Side-chain swaps in a minibinder against a fungal cell wall galactomannoprotein

The target is an antigenic cell wall galactomannoprotein from the fungal family Mycosphaerellaceae, or possibly one domain of it. The site combines a helical surface, a largely hydrophobic loop with the helix that follows it, and the C-terminal tail.

Target sequence: MQLLLVATLVNCFTAVSGQAASIVPALQLVQSHVRYVNSLVNAFDGNPYTGTLDSVNINQAADDLGHAVEYATRIADASPLLDETDSESVAAAVISLRPDVEGLLKNIAAKRWAFDRVVVGLFSVSKQVQTTLTDQKALTAALGNAIAEKLSGAYREAAPQLLNEFMMAFDTAIGAYVTQYPKLWQ

Starting minibinder, 65 residues in three helices: SEETTRRIVDFLKKVFPQVAPDMTIADIEYILRELEELAAQGSEVGRRFGAYVRRVLERRRREAA

Backbone model:
Amino acid sequence: MQLLLVATLVNCFTAVSGQAASIVPALQLVQSHVRYVNSLVNAFDGNPYTGTLDSVNINQAADDLGHAVEYATRIADASPLLDETDSESVAAAVISLRPDVEGLLKNIAAKRWAFDRVVVGLFSVSKQVQTTLTDQKALTAALGNAIAEKLSGAYREAAPQLLNEFMMAFDTAIGAYVTQYPKLWQ
Amino acid sequence: SEETTRRIVDFLKKVFPQVAPDMTIADIEYILRELEELAAQGSEVGRRFGAYVRRVLERRRREAA
């Protein structure tokens, strides 16, 4: 009796988790990681005594975000074609994610000065930040394309423009990091 | 802590090769001196990353010879 009840609850949870392992929950996981990275970047003040560890922690959080994006891509790749209702739900989740991603990218761009000085003033980590932004742009494009292939109707038709807007936001942030990294000592 | 030290050193070893090509031998010598001073003050990061930078410096000197 107890074992049958547990098996029934597991099957219901698995079925809900299968539906909850859909694209929307995966995008909500990405959103939570974006917000966490942003919280670390917001707290990052370029202090030469703590800034190296802050940069290590931001780098780890960005790596974890990258894994969440890759997971969402695997979920989208495995998804059947979405009907109009499910397409609307996915589109709403992407639209909800957009201000968090744009906010993070703006904050990273604004903090280049801090990343330039964090290793006790000896050298910049801004080249690593540029590499990370470039890698994250590619992961976001892969996710966006995987989702777009599963959308139907007007949502499918609108997807390329929304993805382009994310790509432009990444390009703006990457652009803040393309200049030479200054030598900070004399 | 050992874990914090390891995370910092691993990160610095990842970053340094990205900027080292833009540095002169004198730049790398300056950085090594600062790391050796930190190591003399008890910094395990200074000791471990200093050893790495020394290997980079020795390689750069051989290439310039």

All structures and binding outcomes here are computed predictions, not measurements.

At the start, binder helix 1 supplies most of the interface. Its Thr4 and Ile8 rest on target Leu53, its Arg7 hydrogen bonds to target Asn57, and its Phe11 lies against target Ser55, Val56, Asn59 and Val125. Binder Leu12, Val15, Phe16, Val19 and Phe49 gather around target Phe123, while binder Gln18 hydrogen bonds to target Gln128. Helix 2 reaches target Leu122, Lys183 and Trp185. Each round alters the template, meaning the best design so far, and is compared with it. All swaps are in the binder.

Round 1 changes Glu37 to Gln and Leu38 to Phe, and this binder is predicted to hold the target better than the starting template. Both positions are in helix 2 and initially have no lasting contact with the target. Gln37 still has none, but Phe38 meets target Val120. The larger ring plausibly covers hydrophobic loop surface that leucine cannot reach, although removing the charge at position 37 may also contribute. Both swaps are carried forward.

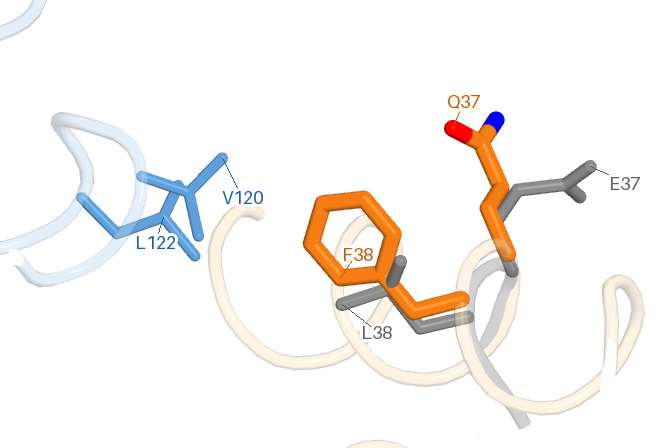
Leu38 to Phe and Glu37 to Gln are shown near target Val120 and Leu122, with old side chains in gray, new ones in orange and target residues in blue. In every panel, a dashed line is a polar contact in that particular model; the description keeps to bonds found in a majority of the models.

Round 2 changes Val19 to Ile and Arg59 to Glu, with an unfavorable predicted effect on binding. In helix 1, Ile19 keeps valine's contact with target Phe123 and adds target Tyr181, while position 59 in helix 3 has no stable contact in either form. Elsewhere, binder Leu12 loses its packing on target Thr52, as does binder Asp27 on target Lys183. The extra bulk may shift how the binder sits, but the charge reversal could also be responsible. The template is unchanged.

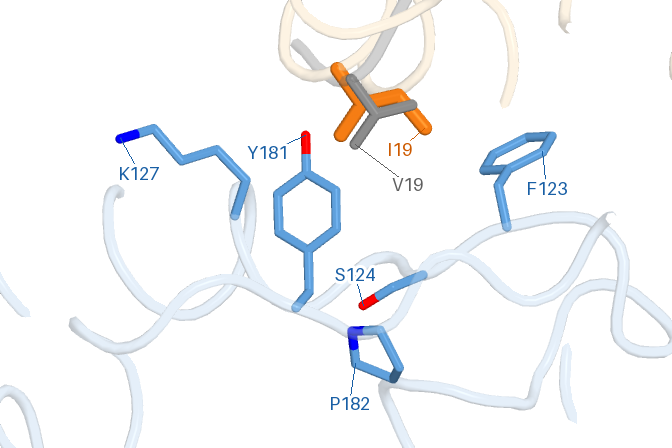
Val19 to Ile is shown with target Phe123, Lys127 and Tyr181.

Round 3 changes Phe16 to His and Tyr30 to Val, and modelled recognition of the target is far poorer. In the template, Phe16 in helix 1 touches target Phe123, and Tyr30 in helix 2 lies against target Trp185. The variant cannot be placed reliably on the target, so its contacts are unknown. A more polar ring and a short branched side chain are probably poor partners for these aromatic residues. Neither swap is kept.

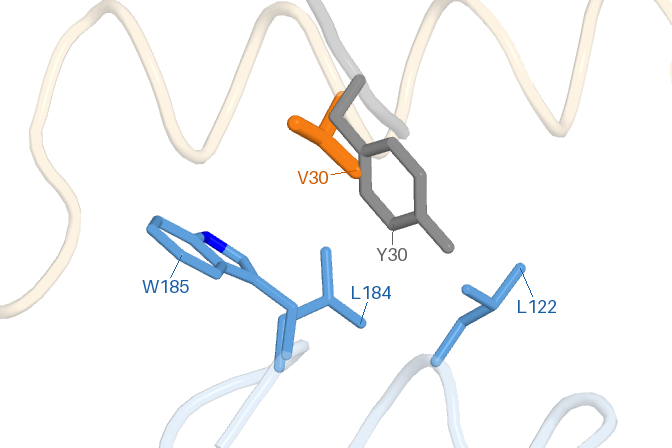
Tyr30 to Val is shown with target Leu122, Leu184 and Trp185.

Round 4 changes Met23 to Phe and Asp27 to Glu, and predicted binding is much higher. Met23, in the loop after helix 1, only grazes target Phe123, Pro182 and Trp185, whereas Phe23 packs against target Phe123, Lys183 and Trp185. Glu27 in helix 2 retains aspartate's salt bridge to target Lys183 and its contact with Trp185, and adds a hydrogen bond to target Gln186.

Nearby, binder Val19 and Asp22 gain contact with target Tyr181, including a hydrogen bond from Asp22, while binder Ile31 loses target Trp185. The rigid ring likely fills the space between the target's loop and tail, and the longer acid may reach farther along the tail. Their contributions cannot be separated, and both swaps enter the template.

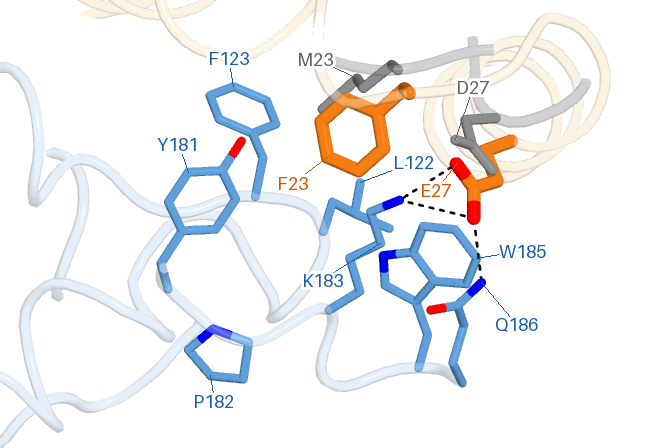
Met23 to Phe and Asp27 to Glu are shown with target Phe123, Tyr181, Lys183, Trp185 and Gln186.

Round 5 changes Val19 to Ile and Tyr30 to Met, and the computed verdict is a severely impaired binder. Ile19 touches target Phe123 and Tyr181 as valine does, and Met30 takes tyrosine's place on target Trp185. However, target Lys127 loses a backbone hydrogen bond with binder Gln18 and a salt bridge with binder Asp22, which also stops packing on target Tyr181. The swaps thus appear to keep their own partners while disturbing neighboring polar contacts. Both are discarded.

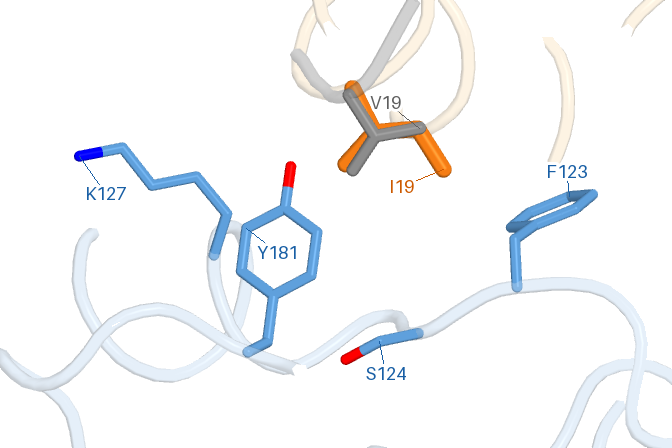
Val19 to Ile is shown beside target Phe123, Ser124, Lys127 and Tyr181.

Round 6 changes Thr5 to Val and Val19 to Ile, and the binder is expected to adhere far less well than the template. Position 5 in helix 1 has no persistent target contact before or after, and position 19 stays against target Phe123 and Tyr181. The contacts do not explain the loss, and the template stands.

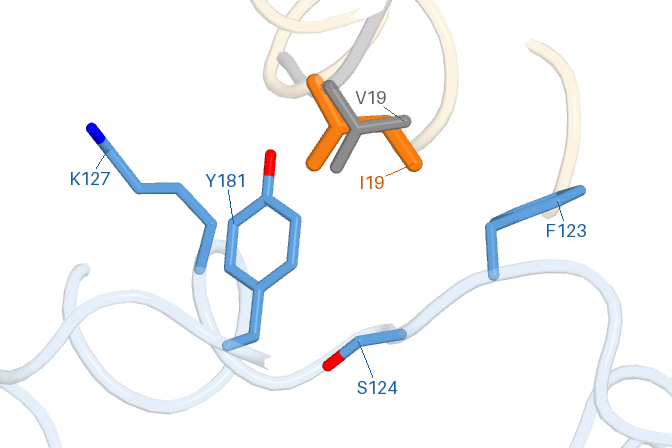
Val19 to Ile is drawn with target Phe123, Lys127 and Tyr181.

Round 7 changes Val19 to Ile and Leu35 to Met, and the modelled effect on binding is strongly unfavorable. Ile19 again keeps valine's partners. In helix 2, Leu35 sits against target Leu122, whereas Met35 only brushes it and target Val119. Binder Val15 loses target Gln128, and the hydrogen bond and salt bridge to target Lys127 disappear. Ile19 has now fared worse alongside four different swaps, which suggests little room for an added methyl group, although it is not tested alone. Neither swap is retained.

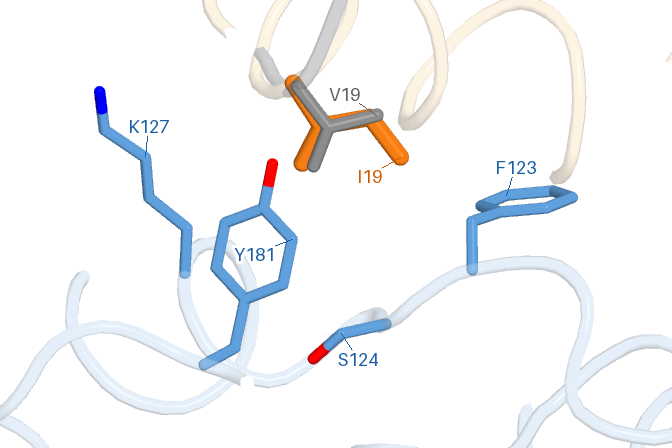
Val19 to Ile appears alongside target Phe123, Ser124, Lys127 and Tyr181.

Round 8 changes Thr5 to Val and Tyr30 to Met, and predicted recognition is much poorer. Val5, like threonine, makes no regular contact, and Met30 remains on target Trp185. Binder Gln18 and Asp22 lose the same contacts with target Lys127 and Tyr181 as in round 5. A flexible methionine may support the tryptophan less well than a flat ring does, though a cost from Val5 cannot be excluded. The template is retained.

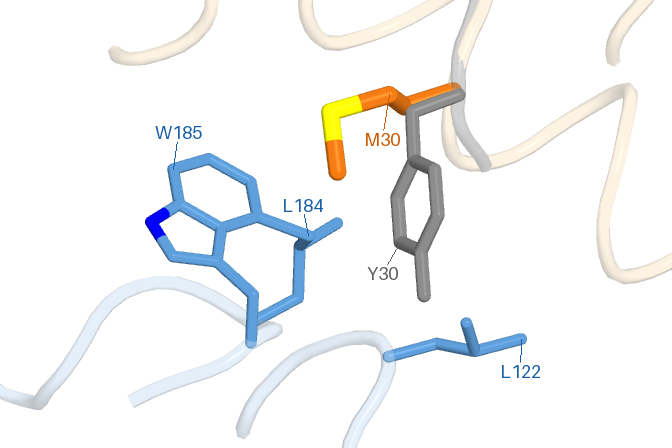
Tyr30 to Met is shown with target Leu122, Leu184 and Trp185.

Round 9 changes Tyr30 to Met and Leu35 to Met, and computed binding is far lower. Position 30 still meets target Trp185, but the packing of position 35 on target Leu122 fades to a glancing touch. Two flexible side chains may give helix 2 a less well-defined hydrophobic face. Both swaps are dropped.

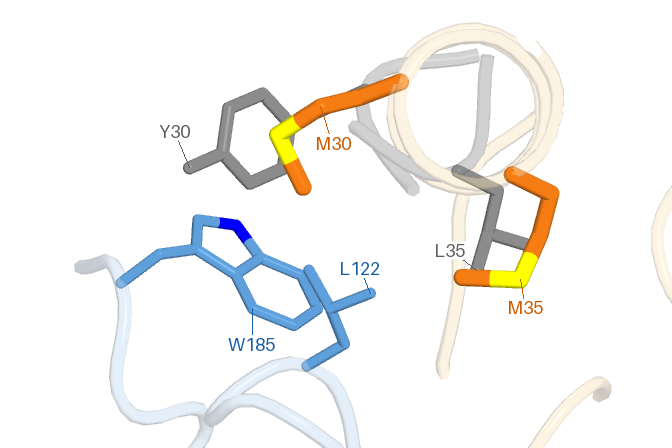
Tyr30 to Met and Leu35 to Met are shown with target Leu122 and Trp185.

Round 10 changes Asp10 to Val and Tyr30 to Met, giving a binder predicted to be greatly impaired. Position 10 in helix 1 has no settled target contact in either form, and Met30 stays on target Trp185. Binder Asp22 loses its salt bridge to target Lys127 and its packing on target Tyr181. Large losses with four different companion swaps suggest that methionine touches the tryptophan without replacing what tyrosine provides. The template stays as it is.

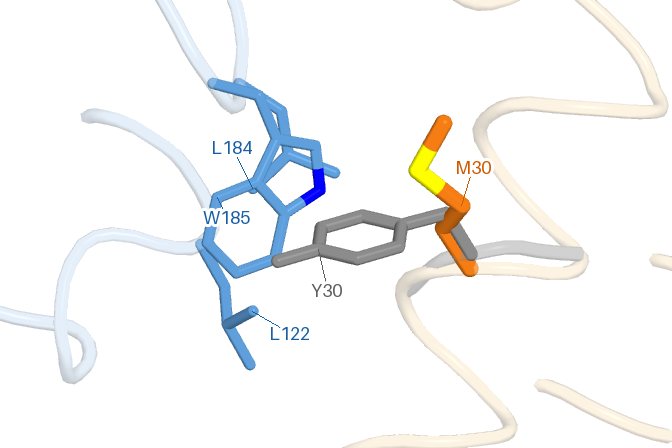
Tyr30 to Met is drawn beside target Leu122, Leu184 and Trp185.

Round 11 changes Phe23 to Ile and Glu27 to Gln, and the binder is predicted to grip the target far more weakly than the template. Ile23 keeps none of the ring's contacts with target Phe123, Lys183 and Trp185. Gln27 still touches target Trp185 but loses the salt bridge and packing with target Lys183 and the hydrogen bond to target Gln186. Binder Asp22 also loses hydrogen bonds to target Tyr181 and Lys183. This is consistent with the ring and the acid jointly holding the tail, and both stay in the template.

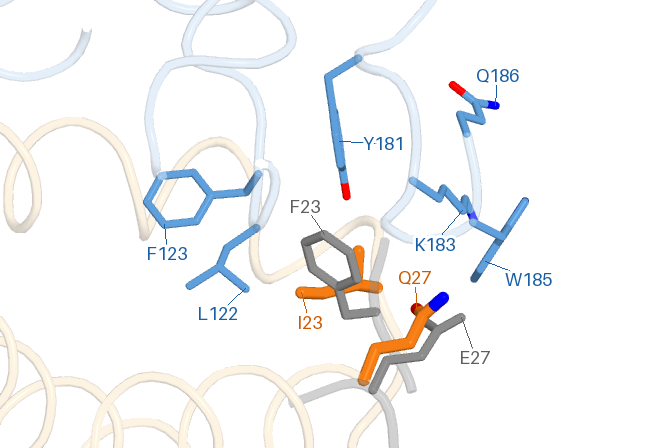
Phe23 to Ile and Glu27 to Gln are shown with target Phe123, Lys183, Trp185 and Gln186.

Round 12 changes Leu12 to Ile and Tyr30 to His, with a strongly unfavorable computed effect on binding. Leu12 in helix 1 spans target Thr52, Val119 and Phe123, but Ile12 reaches only Val119, perhaps because it branches closer to the backbone. His30 keeps the contact with target Trp185 through a smaller, more polar ring. Either swap could account for the loss, and neither is adopted.

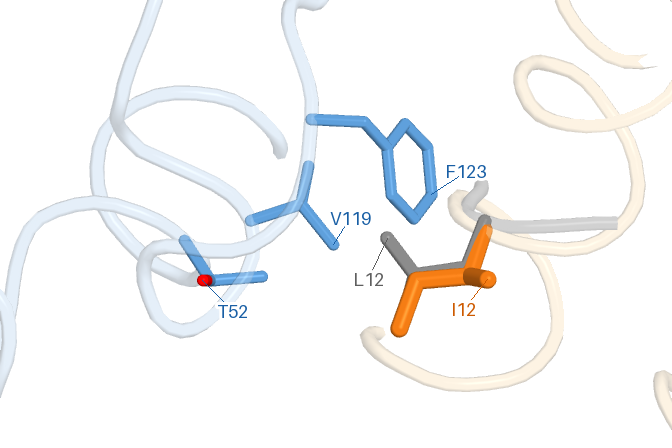
Leu12 to Ile is shown with target Thr52, Val119 and Phe123.

Round 13 changes Ile8 to Tyr and Lys14 to Arg, and recognition is expected to be far poorer. In helix 1 of the template, Ile8 rests on target Leu53, while Lys14 only skims target Asn59 and Gln128. No dependable model of the variant complex emerges. Tyrosine may be too bulky for the space between the helices, but there are no new contacts to confirm this. The template is kept.

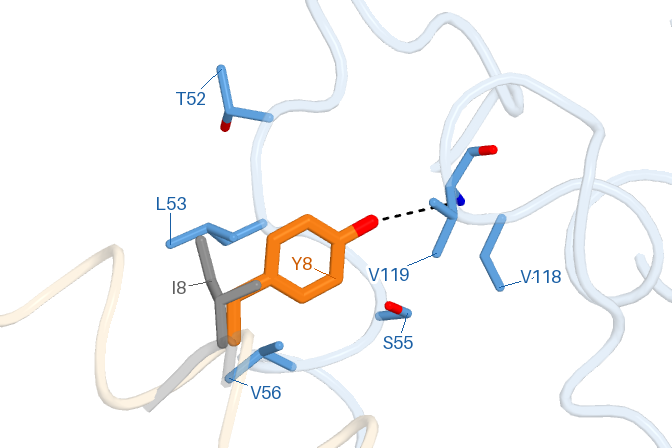
Ile8 to Tyr is shown with target Thr52, Leu53, Val56 and Val119.

Round 14 changes Phe16 to Asn and Val19 to Tyr, and modelled binding is much lower. Both original residues touch target Phe123, and Val19 also meets target Tyr181. The variant's position on the target is uncertain. Asparagine presumably removes hydrophobic cover, while tyrosine may crowd a position where even isoleucine seems too large. Both swaps are set aside.

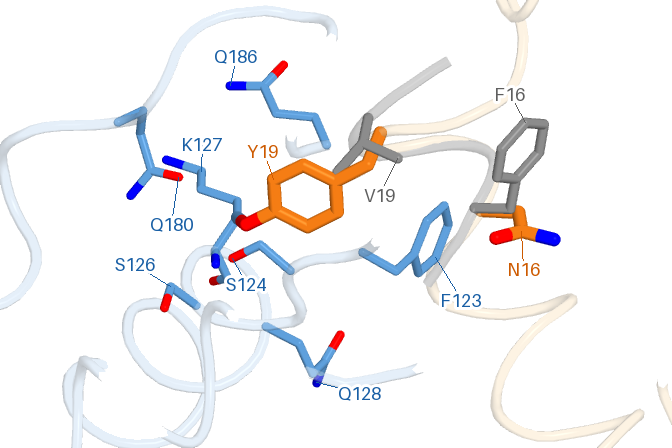
Val19 to Tyr and Phe16 to Asn are shown with target Phe123, Ser124, Lys127 and Gln128.

Round 15 changes Leu12 to Lys and Glu27 to Ile, and the predicted verdict is a much weaker binder. The variant has no trustworthy bound arrangement, so any explanation rests on the old contacts. Lys12 would bring a charge next to target Val119 and Phe123, and Ile27 could form neither the salt bridge to target Lys183 nor the hydrogen bond to target Gln186. Neither swap is carried forward.

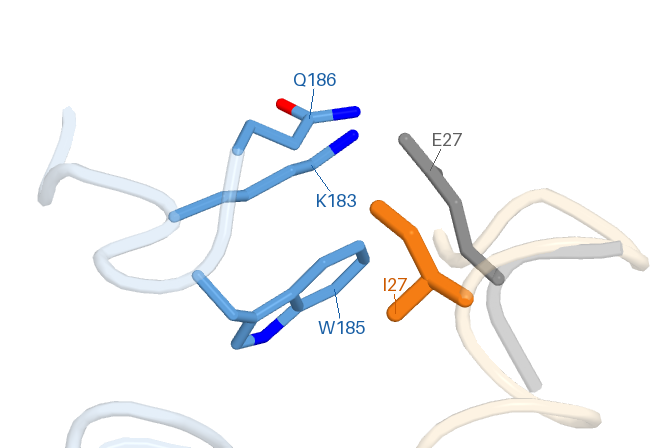
Glu27 to Ile is shown with target Lys183, Trp185 and Gln186, with the variant laid onto the template's pose.

The best design is the one from round 4, which is predicted to bind far better than the start. It carries Met23 to Phe, Asp27 to Glu, Glu37 to Gln and Leu38 to Phe.

Final sequence: SEETTRRIVDFLKKVFPQVAPDFTIAEIEYILRELEQFAAQGSEVGRRFGAYVRRVLERRRREAA

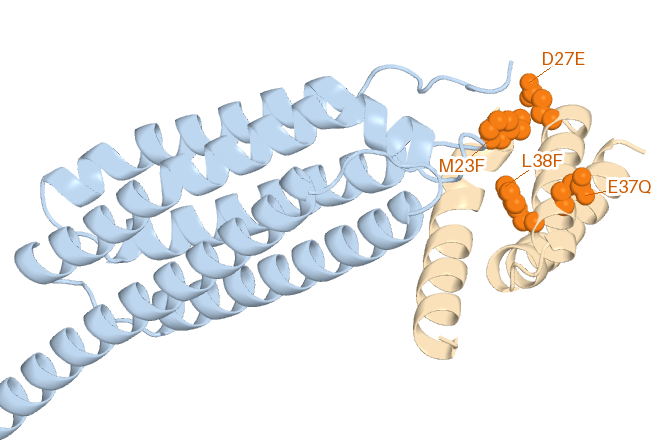
The whole final complex is shown with the target in pale blue, the binder in pale orange and the side chains that differ from the start as orange spheres.

The predictions favor a binder that surrounds target Phe123 with closely fitted hydrophobic side chains and also holds the target's tail. On binder helix 1, this means aliphatic Ile8, Leu12 and Val15, aromatic Phe11 and Phe16, and a small Val19, bordered by Gln18 and Asp22 for polar contacts with target Lys127, Gln128 and Tyr181. At the tail, the favored binder residues are Phe23 between target Phe123 and Trp185, a long acidic Glu27 for target Lys183 and Gln186, and Tyr30 against target Trp185. Binder Leu35 and Phe38 extend the hydrophobic cover to target Leu122 and Val120.

Because all swaps come in pairs, preferences at single positions remain inferences. Within that limit, the predictions argue against added bulk at binder positions 8 and 19, altered branching or charge at 12, polar residues at 16, loss of the ring at 23 or the acid at 27, valine, methionine or histidine at 30, and methionine at 35.